# Side-chain replacements in a nanobody against a DUF1330 domain-containing protein

Target, a DUF1330 domain-containing protein or one domain of it: MSKAYVVAEIQVTNADAYAEYRPLATASVAQYGGQFLVRGGTRVQKEGRDDAHNEGWRSVLVEFPSLQQAQLWYDSVEYAKAMEIRHANSIGRLFIVEGI

Starting nanobody: EVQLVESGGGLVQAGGSLRLFCAASGFTFSRRDMAWLRQAPGKRREWVAMISLTGKPYYADSVKDRFTISRDNAKNTVSLQMNSLKPEDTAIYFCAAFGEEYHSPREGQDHWGQGTQVTVSS

Folding the sequences together gives this model.
């Protein structure tokens, strides 16, 4: 089966409130067989606009065993608790892509 | 180099108690969120309890008010006190150290123990 990848770009808008997201999100990823490959690592812009609104953004990459498993994680009760915190205390985008 | 070694598992009657321990080495323990997860036969792994690097605990709804997670940064240990055990708590329990954010790649990796069996008889 092809692996799947959760790709997120996130800018935290309330750091104190957002701090509770990390342990909950990480535990849910682990429960559904995910593995973090990028967790706020250094980003080097090569092409495209990287205007001031990209500063302070963190990149996240999570690998799951399959597209189905990644979607089960995202839709799970366990992640829902973390997702409420992320939505309230950050902006950004998150999508899932299937690998080859 | 990195090791997480669980202990304290065993057989206990329903309603009883057990305390699990996880001894950690090979990384900076005080900078890691720590967790216990469990896996019962034929079921997916589920998280049980977590304790942040600052000592704040989190619990799955199924174990809230029965289990207590704690950490000792001086001894590099995390423990799980399990009270009022039920047959449904029967599983292999795994200790985990979650990777750091905004770090070197080496420090961003999650680490897992080999697990300790907990069996709760009715």
């Amino acid at each position: 089966m092809s692996k799947a990848y959760v790709v997120a770009e996130i800018q935290v808008t309330n750091a104190d409130a957002y701090a509770e997201y990390r342990p909950l999100a990480t535990a849910s990823v682990a429960q559904y067989g995910g593995q973090f490959l990028v967790r706020g690592g250094t980003r080097v812009q090569k092409e495209g606009r990287d205007d001031a609104h990209n500063e302070g953004w963190r990149s996240v990459l999570v690998e799951f065993p399959s597209l189905q498993q990644a979607q089960l994680w995202y839709d799970s009760v366990e992640y829902a608790k973390a997702m409420e915190i992320r939505h309230a205390n950050s902006i950004g985008r998150l999508f899932i892509v299937e690998g080859i | 180099e990195v090791q997480l070694v669980e202990s304290g598992g065993g057989l206990v009657q329903a309603g009883g108690s057990l305390r699990l321990f996880c001894a950690a080495s090979g990384f900076t323990f005080s900078r890691r969120d720590m967790a216990w997860l469990r896996q019962a036969p034929g079921k997916r792994r589920e998280w049980v309890a977590m304790i942040s690097l600052t000592g704040k605990p989190y619990y799955a709804d199924s174990v809230k008010d029965r289990f207590t997670i704690s950490r000792d940064n001086a001894k590099n240990t995390v423990s799980l006190q399990m009270n009022s055990l039920k047959p449904e708590d029967t599983a292999i329990y795994f200790c985990a150290a979650f990777g750091e954010e905004y770090h070197s790649p080496r420090e961003g990796q999650d680490h897992w123990g080999q697990g300790t069996q907990v069996t709760v008889s009715s």

The site has two parts. A target helix running from Glu20 to Tyr32 offers a largely nonpolar patch of Pro23, Leu24, Thr26, Ala27 and Ala30, covered mainly by binder Trp47, Met50, Tyr58 and Phe98. Beside it, target strands present Arg39 and Arg58 to the binder's CDR3 loop. Residues are numbered sequentially along each chain, not by an antibody scheme. All structures and outcomes here are computed rather than measured, and real binding may differ.

Step 1. Bearing the D110G replacement, the binder is predicted to hold the target far less strongly. Asp110 in CDR3 forms a salt bridge with target Arg39. Glycine has no carboxylate to offer, and the variant cannot be placed reliably on the target, suggesting that this charge pair anchors the loop. The starting design remains the running best.

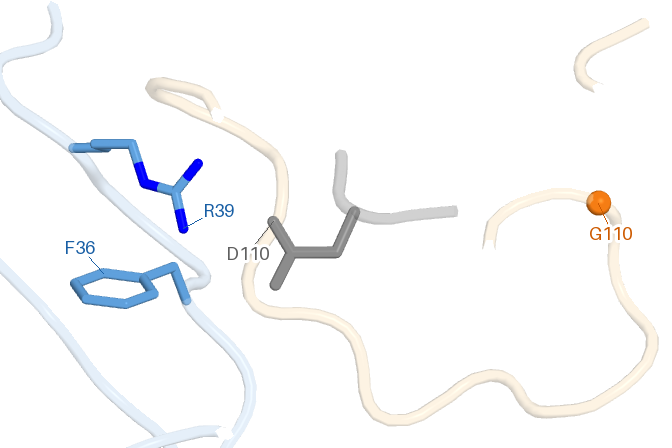
D110G laid onto the earlier design's pose, with the old side chain gray, the new residue orange, and target Phe36 and Arg39 blue. Each close-up shows one of several predicted models, with close polar atoms joined by dashes; some don't hold up in repeat predictions, and the text doesn't count them.

Step 2. Y102G: predicted binding improves over the running best. Tyr102 in CDR3 lies against target Arg58 and hydrogen bonds to it, while its backbone pairs with that of target Arg39. Glycine keeps only the backbone bond, and binder Glu101 loses its packing against target Arg22. These losses do not explain the gain. Y102G is carried forward.

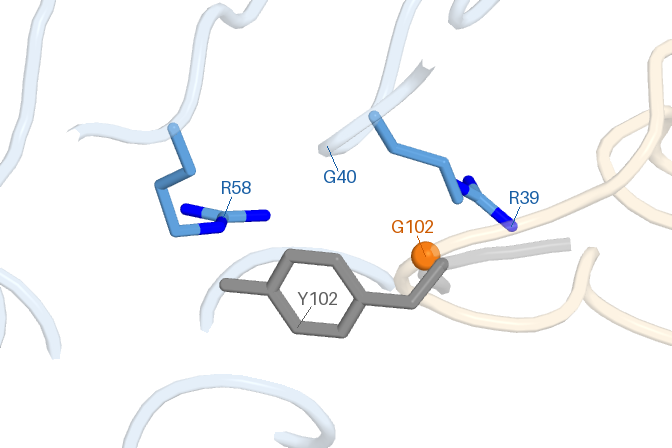
Y102G beside target Arg39, Gly40 and Arg58.

Step 3. Binding by the H103E variant is expected to trail that of the running best. His103 in CDR3 only grazes the target from Val38 to Gly41. Glutamate finds no lasting partner, although binder Glu101 now rests against target Arg39. Another negative charge may be unwelcome in an already acidic loop, and His103 stays.

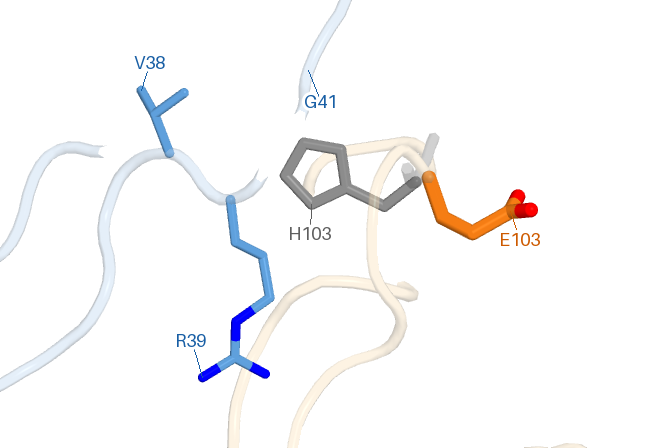
H103E with target Val38, Arg39 and Gly41.

Step 4. The G108Y variant is compared with the running best, and its modelled binding is far worse. Gly108 in CDR3 lies just within reach of target Arg39. With tyrosine there, no dependable complex emerges, perhaps because the ring crowds the arginine or reshapes the loop. Glycine is kept.

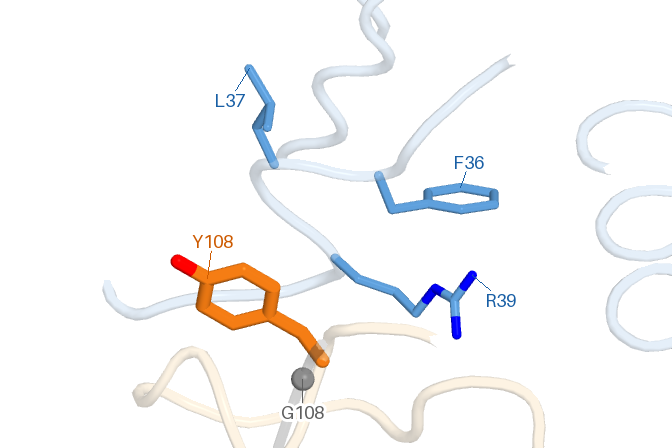
G108Y near target Phe36, Leu37 and Arg39.

Step 5. With G99P, the binder is expected to bind much less strongly. The backbone of Gly99 in CDR3 hydrogen bonds to target Arg39, whereas the proline variant has no well-defined position on the target. Proline restricts backbone rotation and lacks an amide hydrogen, either of which could disturb the loop's fit. The replacement is dropped.

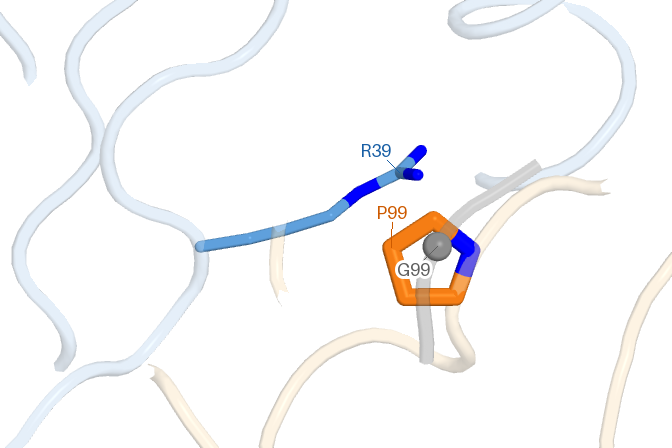
G99P and target Arg39.

Step 6. E101Y: computed binding deteriorates sharply versus the running best. Glu101 in CDR3 makes a salt bridge with target Arg58. Tyrosine removes the charge and adds bulk, and the binding arrangement becomes uncertain. This basic surface probably needs an acidic partner here, so Glu101 remains.

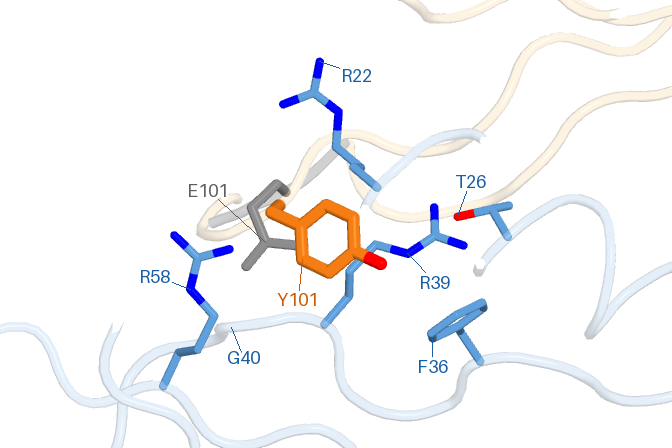
E101Y among target residues including Arg22, Arg39 and Arg58.

Step 7. Predicted binding by the G102E variant falls short of the running best. Glutamate trades glycine's backbone bond to target Arg39 for a salt bridge with target Arg58. Neighboring binder Glu101 gains packing against target Arg22 and Arg39, plus a salt bridge to the latter. The new charge pairs may not repay the cost of removing water from charged groups. Gly102 is retained.

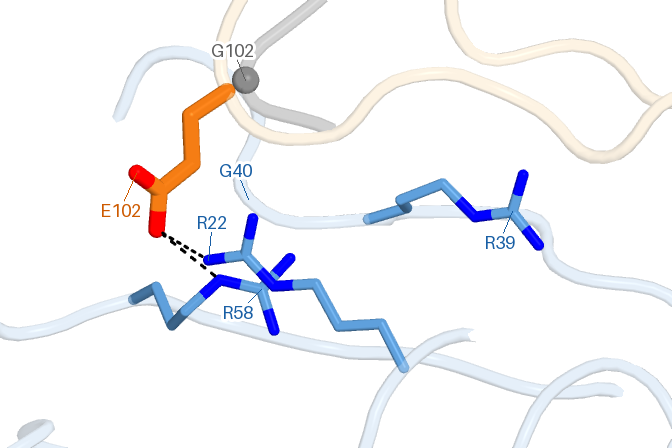
G102E with target Arg22, Arg39, Gly40 and Arg58.

Step 8. Carrying G102Q, the binder is predicted to bind more strongly. Glutamine also gives up the backbone bond and merely brushes target Arg39. Elsewhere, binder Phe98 gains contact with target Pro23, while binder Trp47 loses its packing against target Gln31. Glutamine resembles glutamate without the charge, so a neutral polar group may suit this loop position, though the contacts give no clear reason. Gln102 enters the running best.

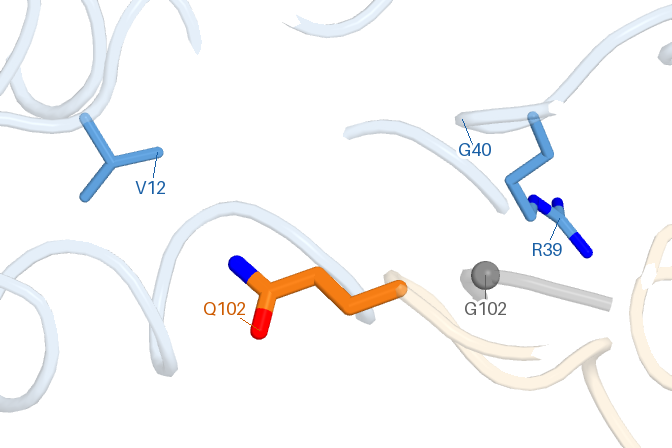
G102Q with target Val12, Arg39 and Gly40.

Step 9. Set against the running best, the F98L variant has far worse computed binding. Phe98 in CDR3 spreads across Pro23, Thr26 and Ala27 of the target helix. Leucine is also hydrophobic, yet yields no trustworthy complex, which suggests that the reach and flat face of the ring matter. Phe98 stays.

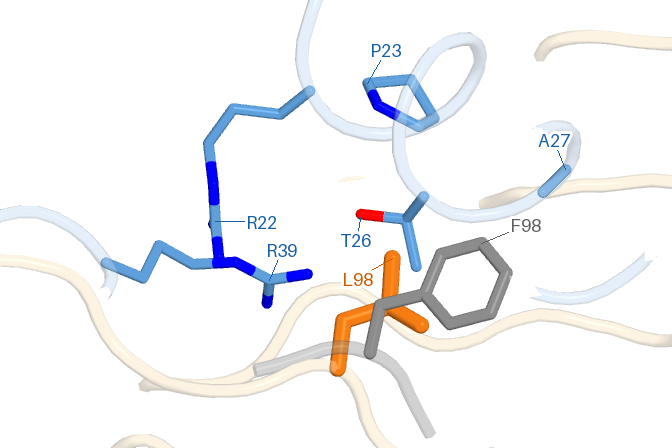
F98L facing target residues including Pro23, Thr26 and Ala27.

Step 10. Y58R: predicted binding declines relative to the running best. Tyr58 in CDR2 covers target Pro23 and Leu24. The new arginine instead pairs with target Glu20 and comes close to the like charge of target Lys81. Binder Asp33, Glu46 and Met50 also lose their packing against target Pro23, Gln31 and Ala27, respectively. The salt bridge apparently cannot offset the repulsion and looser fit, and tyrosine is kept.

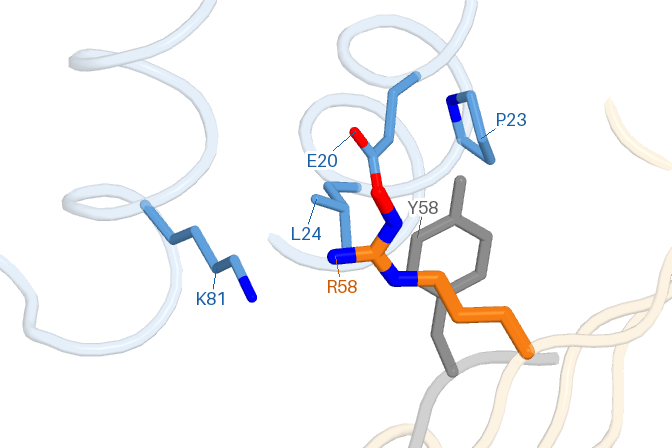
Y58R with target Glu20, Pro23, Leu24 and Lys81.

Step 11. Binding by the G108T variant is expected to lag far behind the running best, in which the Gly108 backbone now hydrogen bonds to target Arg39. Threonine is much smaller than tyrosine but likewise leaves the complex unresolved. Its branched side chain may disfavor the backbone shape needed here. The replacement is set aside.

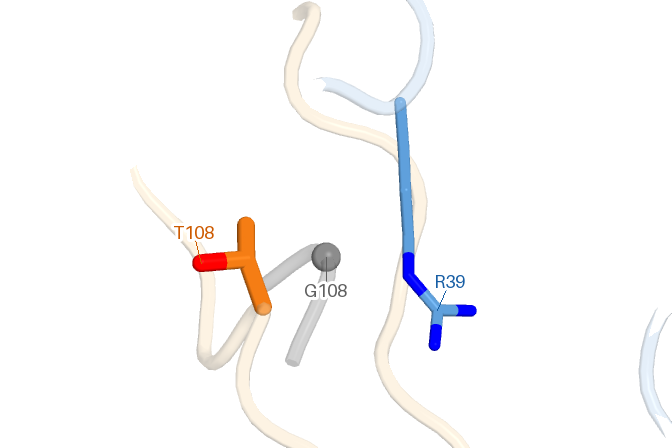
G108T beside target Arg39.

Step 12. The Y58I variant is weighed against the running best, and its predicted binding is far poorer. Isoleucine replaces the ring lying over target Pro23 and Leu24 with a shorter, branched group, and no convincing placement results. Nonpolar character alone seems insufficient, so Tyr58 remains.

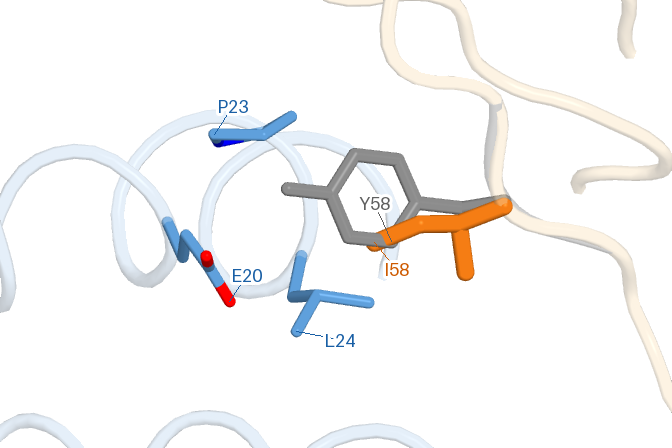
Y58I laid onto the earlier design's pose, with target Glu20, Pro23 and Leu24.

Step 13. Bearing Y58G, the binder is expected to bind far more weakly. Glycine leaves target Pro23 and Leu24 without the ring and makes no persistent contact itself, while binder Met50 loses touch with target Ala27. Together with the arginine and isoleucine results, this points to a need for a broad aromatic surface. The running best is unchanged.

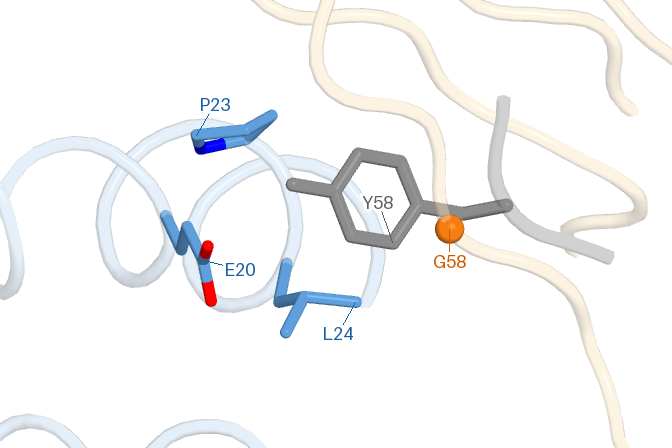
Y58G opposite target Glu20, Pro23 and Leu24.

Step 14. G108D: modelled binding drops steeply versus the running best. Aspartate could in principle pair with target Arg39, which Gly108 engages through its backbone, but the variant has no reliable bound position. Aromatic, polar and acidic residues all fare badly here, implying that glycine's small size or flexibility is what counts. Gly108 is retained.

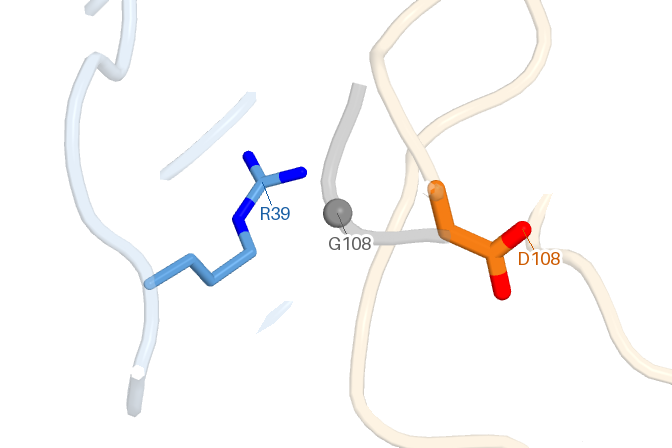
G108D laid onto the earlier design's pose, next to target Arg39.

Step 15. Binding by the D110G variant, now made with Gln102 present, is predicted to fall far below that of the running best. The salt bridge to target Arg39 is again removed, and the complex is again uncertain. The change at binder position 102 does not appear to relieve the need for Asp110, which stays.

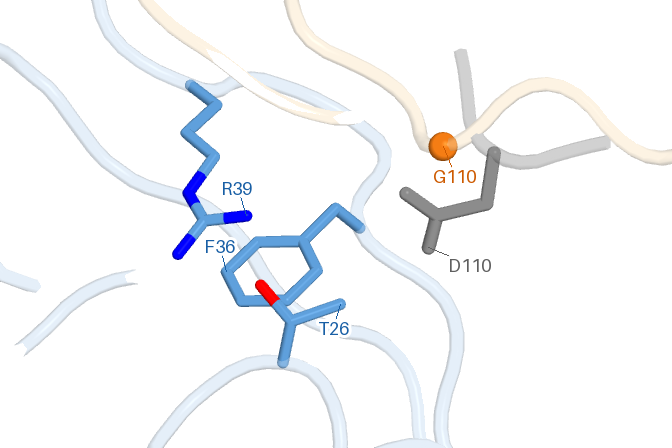
D110G with target Thr26, Phe36 and Arg39.

Step 16. The M50L variant is compared with the running best, and its computed binding is far better. At this CDR2 position, both methionine and leucine touch target Pro23, Leu24 and Ala27. Binder Trp47 gains contact with target Leu24, while binder Phe98 loses target Pro23. These small shifts hardly account for so large a gain, but the less flexible leucine may fit the helix more snugly and lose less freedom on binding. Leu50 is carried forward.

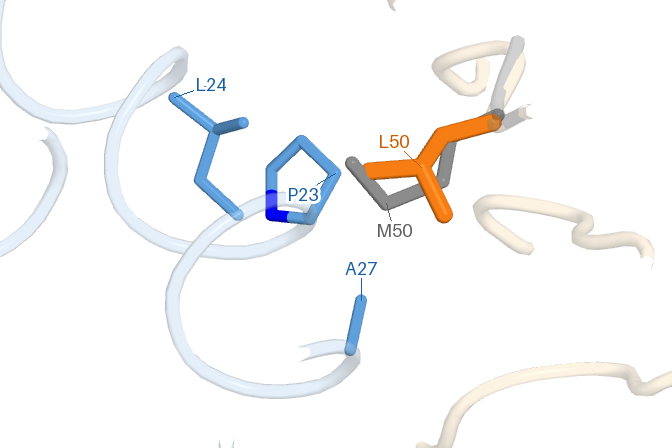
M50L against target Pro23, Leu24 and Ala27.

The best design overall is M50L/Y102Q, which is predicted to bind far better than the start.

Final nanobody: EVQLVESGGGLVQAGGSLRLFCAASGFTFSRRDMAWLRQAPGKRREWVALISLTGKPYYADSVKDRFTISRDNAKNTVSLQMNSLKPEDTAIYFCAAFGEEQHSPREGQDHWGQGTQVTVSS

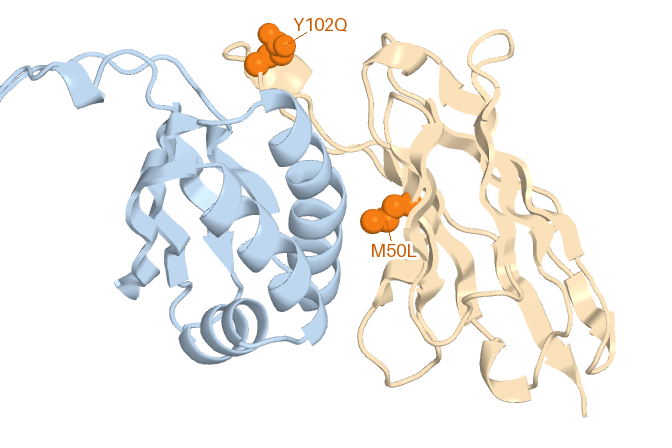
The final complex, with the target pale blue, the binder pale orange, and the changed side chains, Leu50 and Gln102, as orange spheres.

Over the target helix, the predictions favor a closely fitted nonpolar surface: leucine rather than methionine at binder position 50 and aromatic rings at 58 and 98, supported by Trp47 and Trp112. Binder Asp33 and Lys56 add salt bridges to target Arg22 and Glu20, respectively, although neither these nor the tryptophans were varied.

At the target strands, they favor precisely placed acids, with binder Asp110 meeting target Arg39 and binder Glu101 meeting target Arg58. Glycine is preferred at binder positions 99 and 108, whose backbones also engage target Arg39, and neutral glutamine does best of the residues tried at 102. The predictions argue against removing those acids, replacing those glycines, adding glutamate at 102 or 103, or exchanging the rings at 58 and 98 for nonaromatic residues.